A phenylalanine on a helix, flanked by acidic residues and next to a tyrosine, marks the site this antibody Fv addresses on a VRR-NUC domain-containing protein from Bacillota.

Target sequence: MGKEKVFENKVKSFLKMNDAYFFKYWGGGNFTKAGVPDIIACIKGRFMGIEIKGPNGKPTELQIHNLKKIDDAGGYGILLYPKDFKIFMNLIHSITTPYRYGHSEDDIFYQGMEEEMYKVLKGVWFHDG

Starting Fv: VH: EVQLVESGGGLVQPGGSLRLSCAASGFDISSYVTHWVRQAPGKGLEWVARILPKKGLTRYADSVKGRFTISADTSKNTAYLQMNSLRAEDTAVYYCSRPQLYGFYFLAVWGQGTLVTVSS VL: DIQMTQSPSSLSASVGDRVTITCRASQDVYHRLAWYQQKPGKAPKLLIYSGYIDDSGVPSRFSGSRSGTDFTLTISSLQPEDFATYYCQQSYSSPWTFGQGTKVEIK

Numbering is sequential along each chain. Antibody residues are labelled VH or VL, and unlabelled ones, such as that phenylalanine, Phe109, are the target's. All structures and effects on binding are computational judgments of a predicted interface, not measurements.

The first step puts histidine in place of VH Tyr102, which touches Ile87, Glu116, Met117 and Val120, and tyrosine in place of VL His31, which touches His93. The predicted effect on binding is an improvement, and both changes are kept. The smaller VH His102 retains Glu116 and Val120, and VL Tyr31 stays on His93. New hydrogen bonds, from VH Tyr105 to Ser94 and VL Tyr52 to His93, may explain the pair's gain.

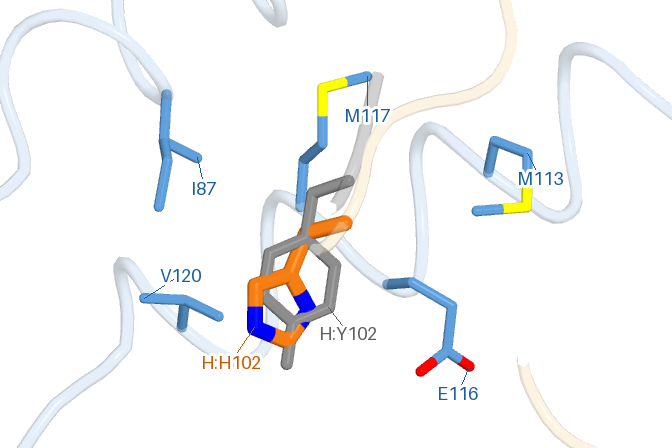
Histidine in place of VH Tyr102 near Glu116 and Val120, with the old side chain gray, the new orange and the target blue. Dashes in these pictures mark polar contacts in a single prediction; the description keeps to bonds found in a majority of the models.

Next come arginine in place of VL Ser50, which grazes Asn90 and His93, and leucine in place of VL Ser93, which hydrogen-bonds to Arg100. In the model, the pair appears to disfavor binding strongly and is dropped. No reliable pose emerges, though arginine may be too bulky here.

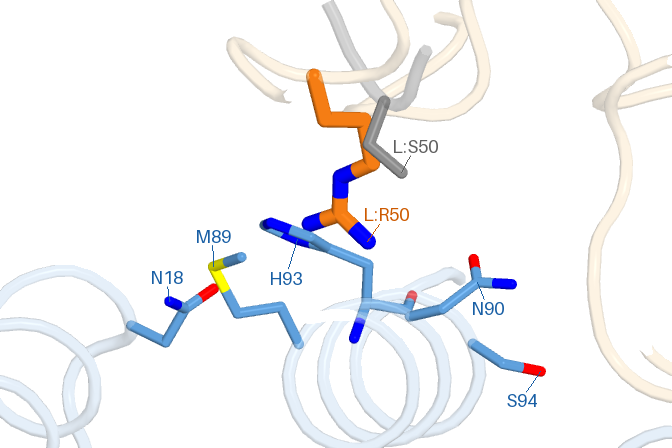
Arginine in place of VL Ser50, overlaid on the earlier pose near Asn90 and His93.

Phenylalanine goes in place of VL Tyr49, a framework residue against Lys86, and arginine in place of VL Tyr52, which touches Met17 and hydrogen-bonds to His93. If these go ahead, the best design so far is expected to remain much the better binder, so it stands. The complex cannot be placed confidently; losing the ring against His93 is one possible cause.

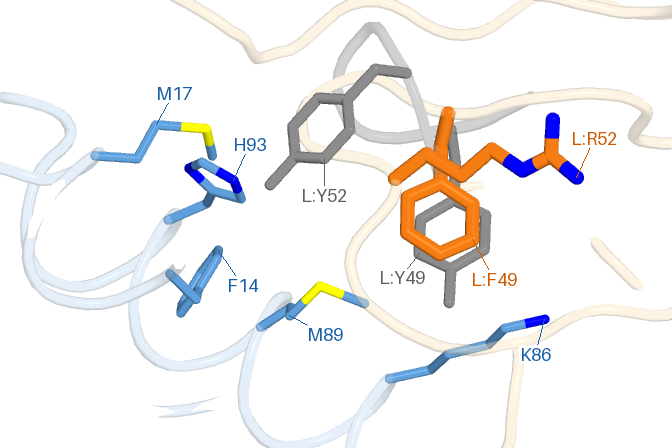
Phenylalanine in place of VL Tyr49 and arginine in place of VL Tyr52, overlaid on the earlier pose near Lys86 and His93.

Tryptophan in place of VL Tyr92 enlarges a residue that rests on Thr97 and Arg100 and hydrogen-bonds through its backbone to Tyr110. For predicted binding, this is highly detrimental and is discarded. The pose is uncertain, but the double ring probably fits this target loop poorly.

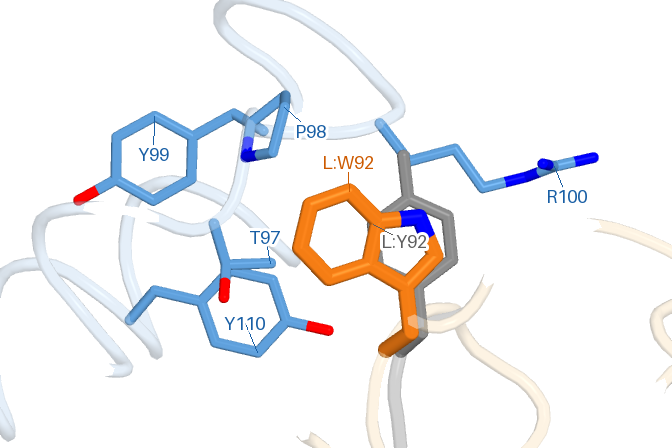
Tryptophan in place of VL Tyr92, overlaid on the earlier pose near Thr97 and Arg100.

In CDR-H3, histidine goes in place of VH Phe104, which touches Met113, and leucine in place of VH Tyr105, which meets Ser94 and Tyr110. The computed effect is a reduction in binding, and neither is kept. No dependable pose results, so lost aromatic packing is only a plausible explanation.

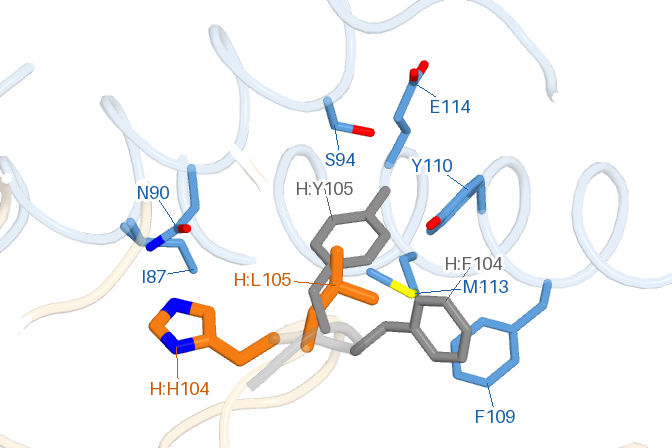
Histidine in place of VH Phe104 and leucine in place of VH Tyr105, near Tyr110 and Met113.

Histidine in place of VH Arg59 alters a salt-bridge partner of Asp106. Taken on its own, it appears binding-neutral in the model and is not adopted. The histidine lies against Glu105, suggesting that this salt bridge is dispensable.

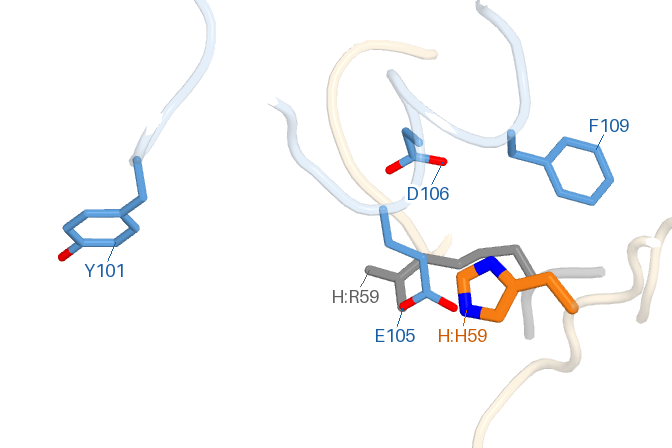
Histidine in place of VH Arg59, near Glu105 and Asp106.

Proline goes in place of VH Arg50, which pairs with Asp106 and leans on Phe109. The best design so far is predicted to remain the better binder, and stays. Proline still touches Phe109, but the pose shifts, parting VH Val33 from Phe109 and VL Tyr30 from Thr97 and Pro98. Its short, rigid ring may support this arrangement poorly.

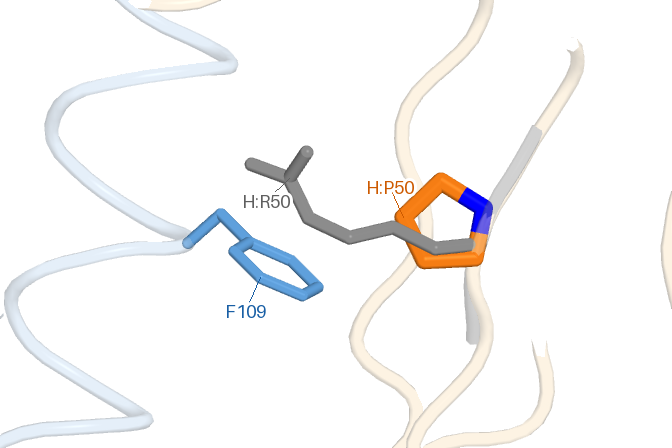
Proline in place of VH Arg50 beside Phe109, with the old binder overlaid on the new pose.

The next step puts tryptophan in place of VH Leu57, which covers Ile108 and Phe109, and isoleucine in place of VL Ser93, Arg100's partner. As far as predicted binding goes, the pair is neutral and is left out. Tryptophan keeps leucine's contacts, while isoleucine gives up Arg100 and only brushes Tyr110. Both positions may be tolerant, or the effects may cancel.

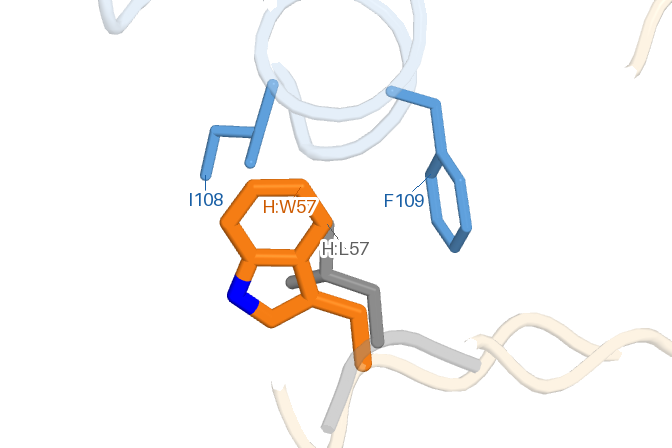
Tryptophan in place of VH Leu57, near Ile108 and Phe109.

Phenylalanine in place of VL Tyr30, which lies on Thr97 and Pro98, accompanies asparagine in place of VL Ser93, beside Arg100. The modelled effect on binding is neutral, and neither carries forward. Phenylalanine preserves the packing, so the hydroxyl seems unnecessary. Asparagine touches Arg100 without the hydrogen bond, and VH Lys54 loses its salt bridge to Glu116.

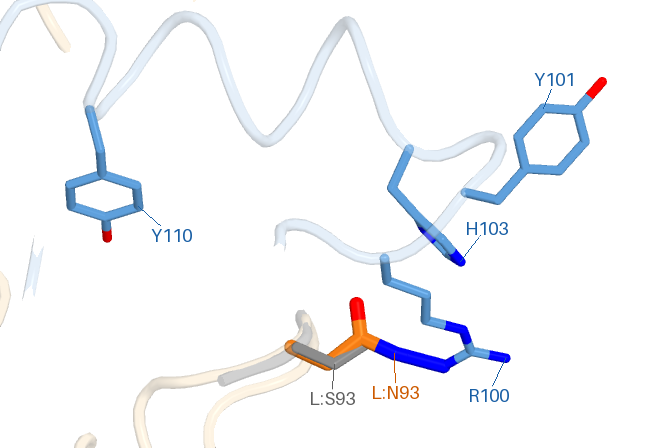
Asparagine in place of VL Ser93, near Arg100 and Tyr110.

Isoleucine goes in place of VH Val33, which sits against Phe109 and Met113, and serine in place of VL Pro95, which has no persistent contact. Together they appear to disfavor modelled binding strongly and are dropped. Without a trustworthy pose, crowding at Phe109 cannot be distinguished from a loosened CDR-L3.

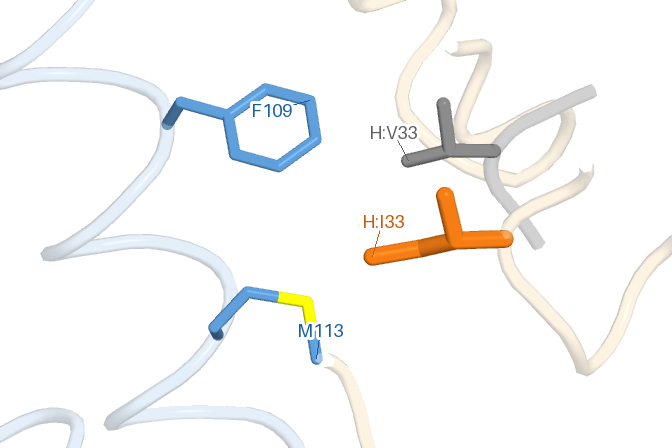
Isoleucine in place of VH Val33, near Phe109 and Met113.

Glutamate in place of VL Asp55 lengthens a side chain that just reaches Lys86. With it, the best design so far is expected to be outperformed as a binder, so the change is kept. Glutamate makes no lasting contact, although VH Phe104 gains Ile87. The contacts do not clearly explain the benefit.

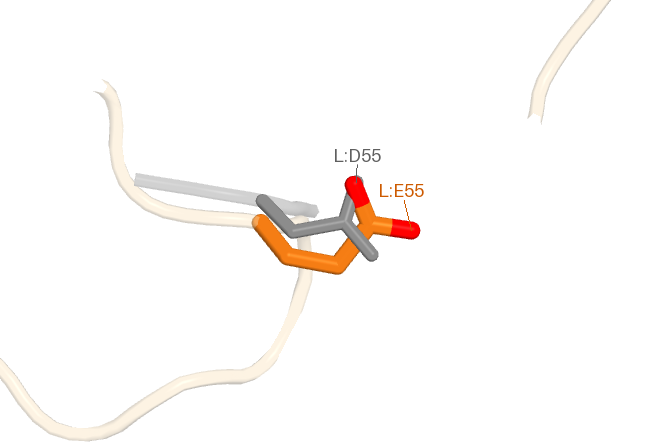
Glutamate in place of VL Asp55, with no target residue close enough to draw.

Aspartate goes in place of VH Lys54, which pairs with Glu116, and histidine in place of VH Arg59, now only skimming Glu105 and Asp106. For predicted binding, the pair is detrimental and is discarded. Histidine hydrogen-bonds to Glu105, aspartate has no steady partner, and VH Phe104 loses Ile87. Since this histidine alone is neutral in an earlier step, charge reversal beside the acidic helix is the likelier cause.

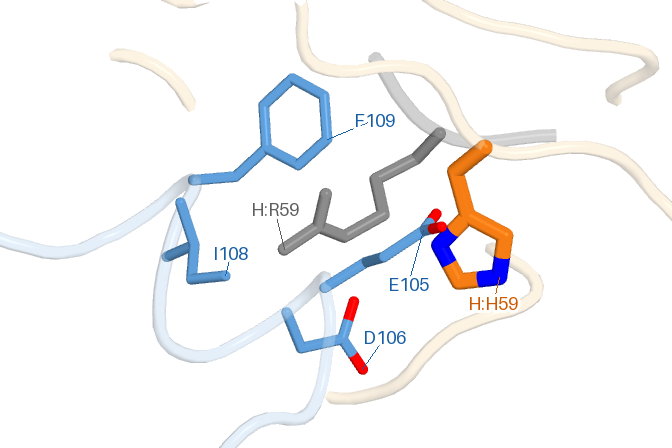
Histidine in place of VH Arg59, near Glu105, Asp106 and Phe109.

Next are lysine in place of VL Arg32, which touches Thr97, and arginine in place of VL Ile53, which rests on Lys86 and Met89. The computed effect is a reduction in binding, and neither is kept. Lysine adds hydrogen bonds to Thr96, but arginine finds no stable contact. The pose shifts and VH Phe104 leaves Ile87 and Asn90, so lost packing may outweigh the new bonds.

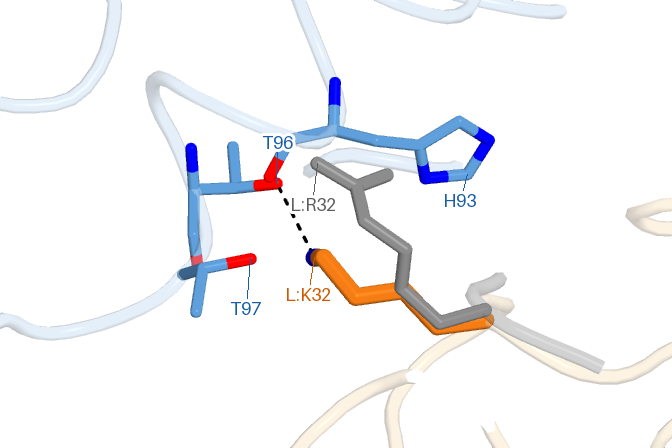
Lysine in place of VL Arg32 near Thr96 and Thr97, with the old binder overlaid on the new pose.

Valine goes in place of both VH Leu101, which touches Val120, and VL Ile53, on Lys86 and Met89. In the model, the pair appears to disfavor binding and is dropped. VL Val53 keeps its partners, but VH Val101 loses Val120, and VH Phe104 trades Ile87 and Asn90 for Met113. Shorter side chains may fill the interface less well.

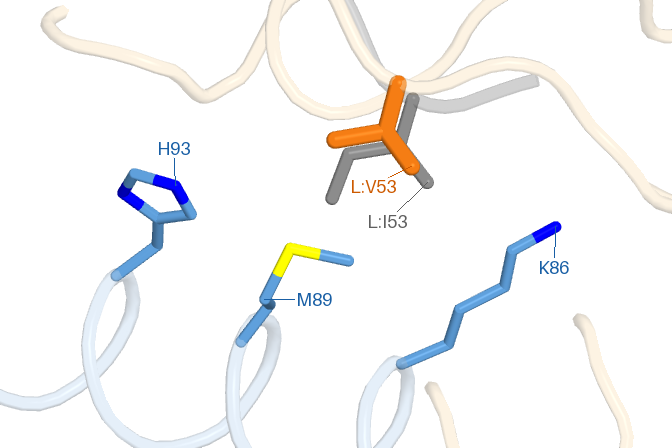
Valine in place of VL Ile53, near Lys86 and Met89.

Isoleucine in place of VH Arg50 again alters the neighbor of Asp106 and Phe109. The best design so far is expected to remain the better binder, and stands. Isoleucine keeps Phe109 without the salt bridge, while VH Val33 loses Phe109. A short, branched side chain may cradle that ring less well than arginine's long, flat-ended one.

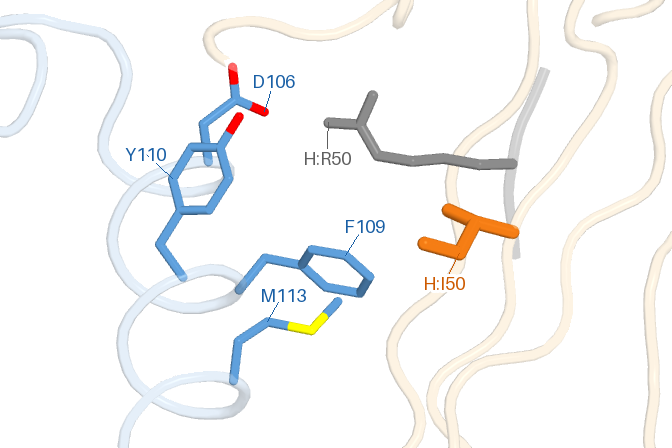
Isoleucine in place of VH Arg50, near Asp106 and Phe109.

Tyrosine goes in place of VH Gly103, whose backbone hydrogen-bonds to Asn90, and glycine in place of VL Tyr30, on Thr97 and Pro98. As far as predicted binding goes, the pair is highly detrimental and is discarded. The new tyrosine touches Asn90 without that bond, and the new glycine scarcely reaches Thr97. Either loss could be responsible.

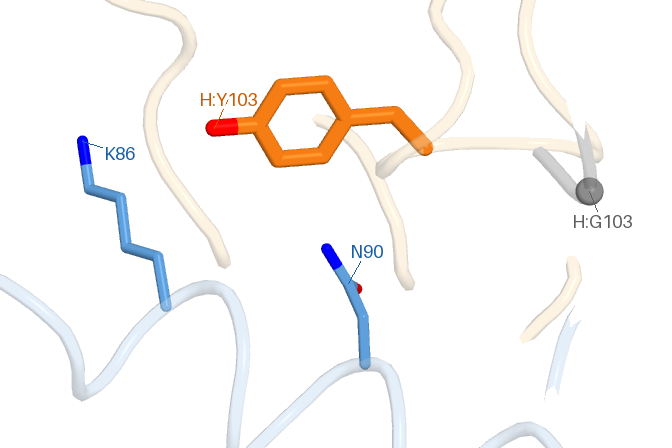
Tyrosine in place of VH Gly103 near Lys86 and Asn90, with the old binder overlaid on the new pose.

Tyrosine in place of VH Arg50, on Asp106 and Phe109, comes with methionine in place of VH Leu107, which has no regular target contact. The predicted effect on binding is an improvement, and both are kept. Tyrosine holds Phe109 without the salt bridge, and methionine stays off the target. VH Arg59 now pairs with Glu105, and VL Arg32 hydrogen-bonds to Ser94. A broad, flat ring may suit Phe109, though methionine could contribute indirectly.

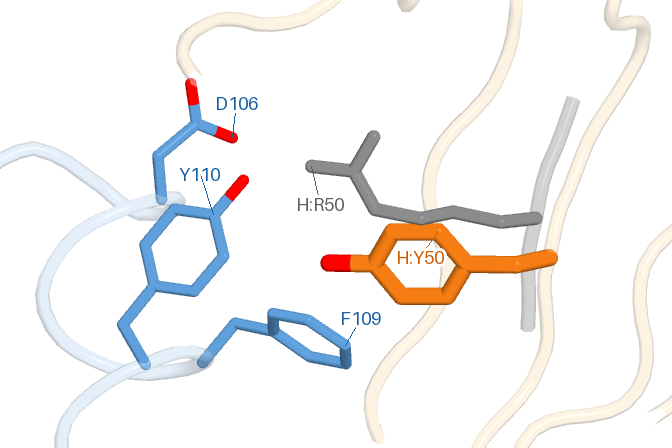
Tyrosine in place of VH Arg50, near Asp106 and Phe109.

The best design overall thus carries VH Tyr50, VH His102, VH Met107, VL Tyr31 and VL Glu55. It is predicted to bind far better than the starting Fv, with moderate confidence in its interface.

Final Fv: VH: EVQLVESGGGLVQPGGSLRLSCAASGFDISSYVTHWVRQAPGKGLEWVAYILPKKGLTRYADSVKGRFTISADTSKNTAYLQMNSLRAEDTAVYYCSRPQLHGFYFMAVWGQGTLVTVSS VL: DIQMTQSPSSLSASVGDRVTITCRASQDVYYRLAWYQQKPGKAPKLLIYSGYIDESGVPSRFSGSRSGTDFTLTISSLQPEDFATYYCQQSYSSPWTFGQGTKVEIK

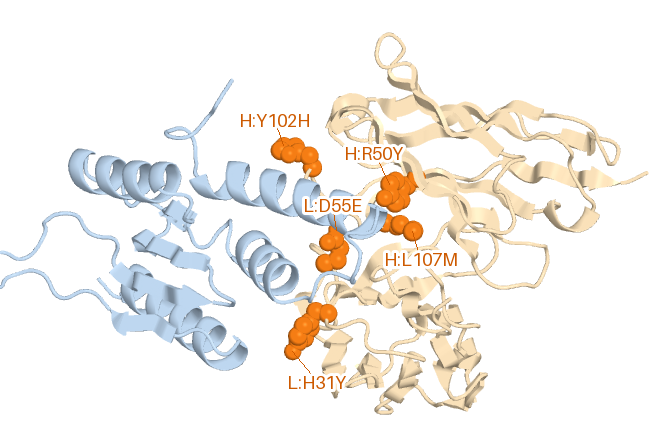
The final complex, target pale blue and binder pale orange, with side chains that differ from the start as orange spheres.

The predictions favor close packing around Phe109 and Met113, from compact VH Val33, the flat rings of VH Tyr50, VH Tyr105 and VL Trp96, and nearby VH leucines. They also favor aromatic VH Phe104 against Ile87 and Asn90, hydrophobic VH Leu101 and VL Ile53, rings at VL 31 and VL 52 against His93, and rings at VL 30 and VL 92 along the Thr97 loop. Among polar positions, lysine at VH 54 suits Glu116, and a small serine at VL 50 suits Asn90. VH 57, VH 59 and VL 93 seem more forgiving.

The predictions argue against proline or isoleucine at VH 50 and tryptophan at VL 92. Less certainly, because the changes come in pairs, they discourage an acid at VH 54, arginine in CDR-L2, added bulk at VH 33 or VH 103, and stripping away the rings that lie against the target.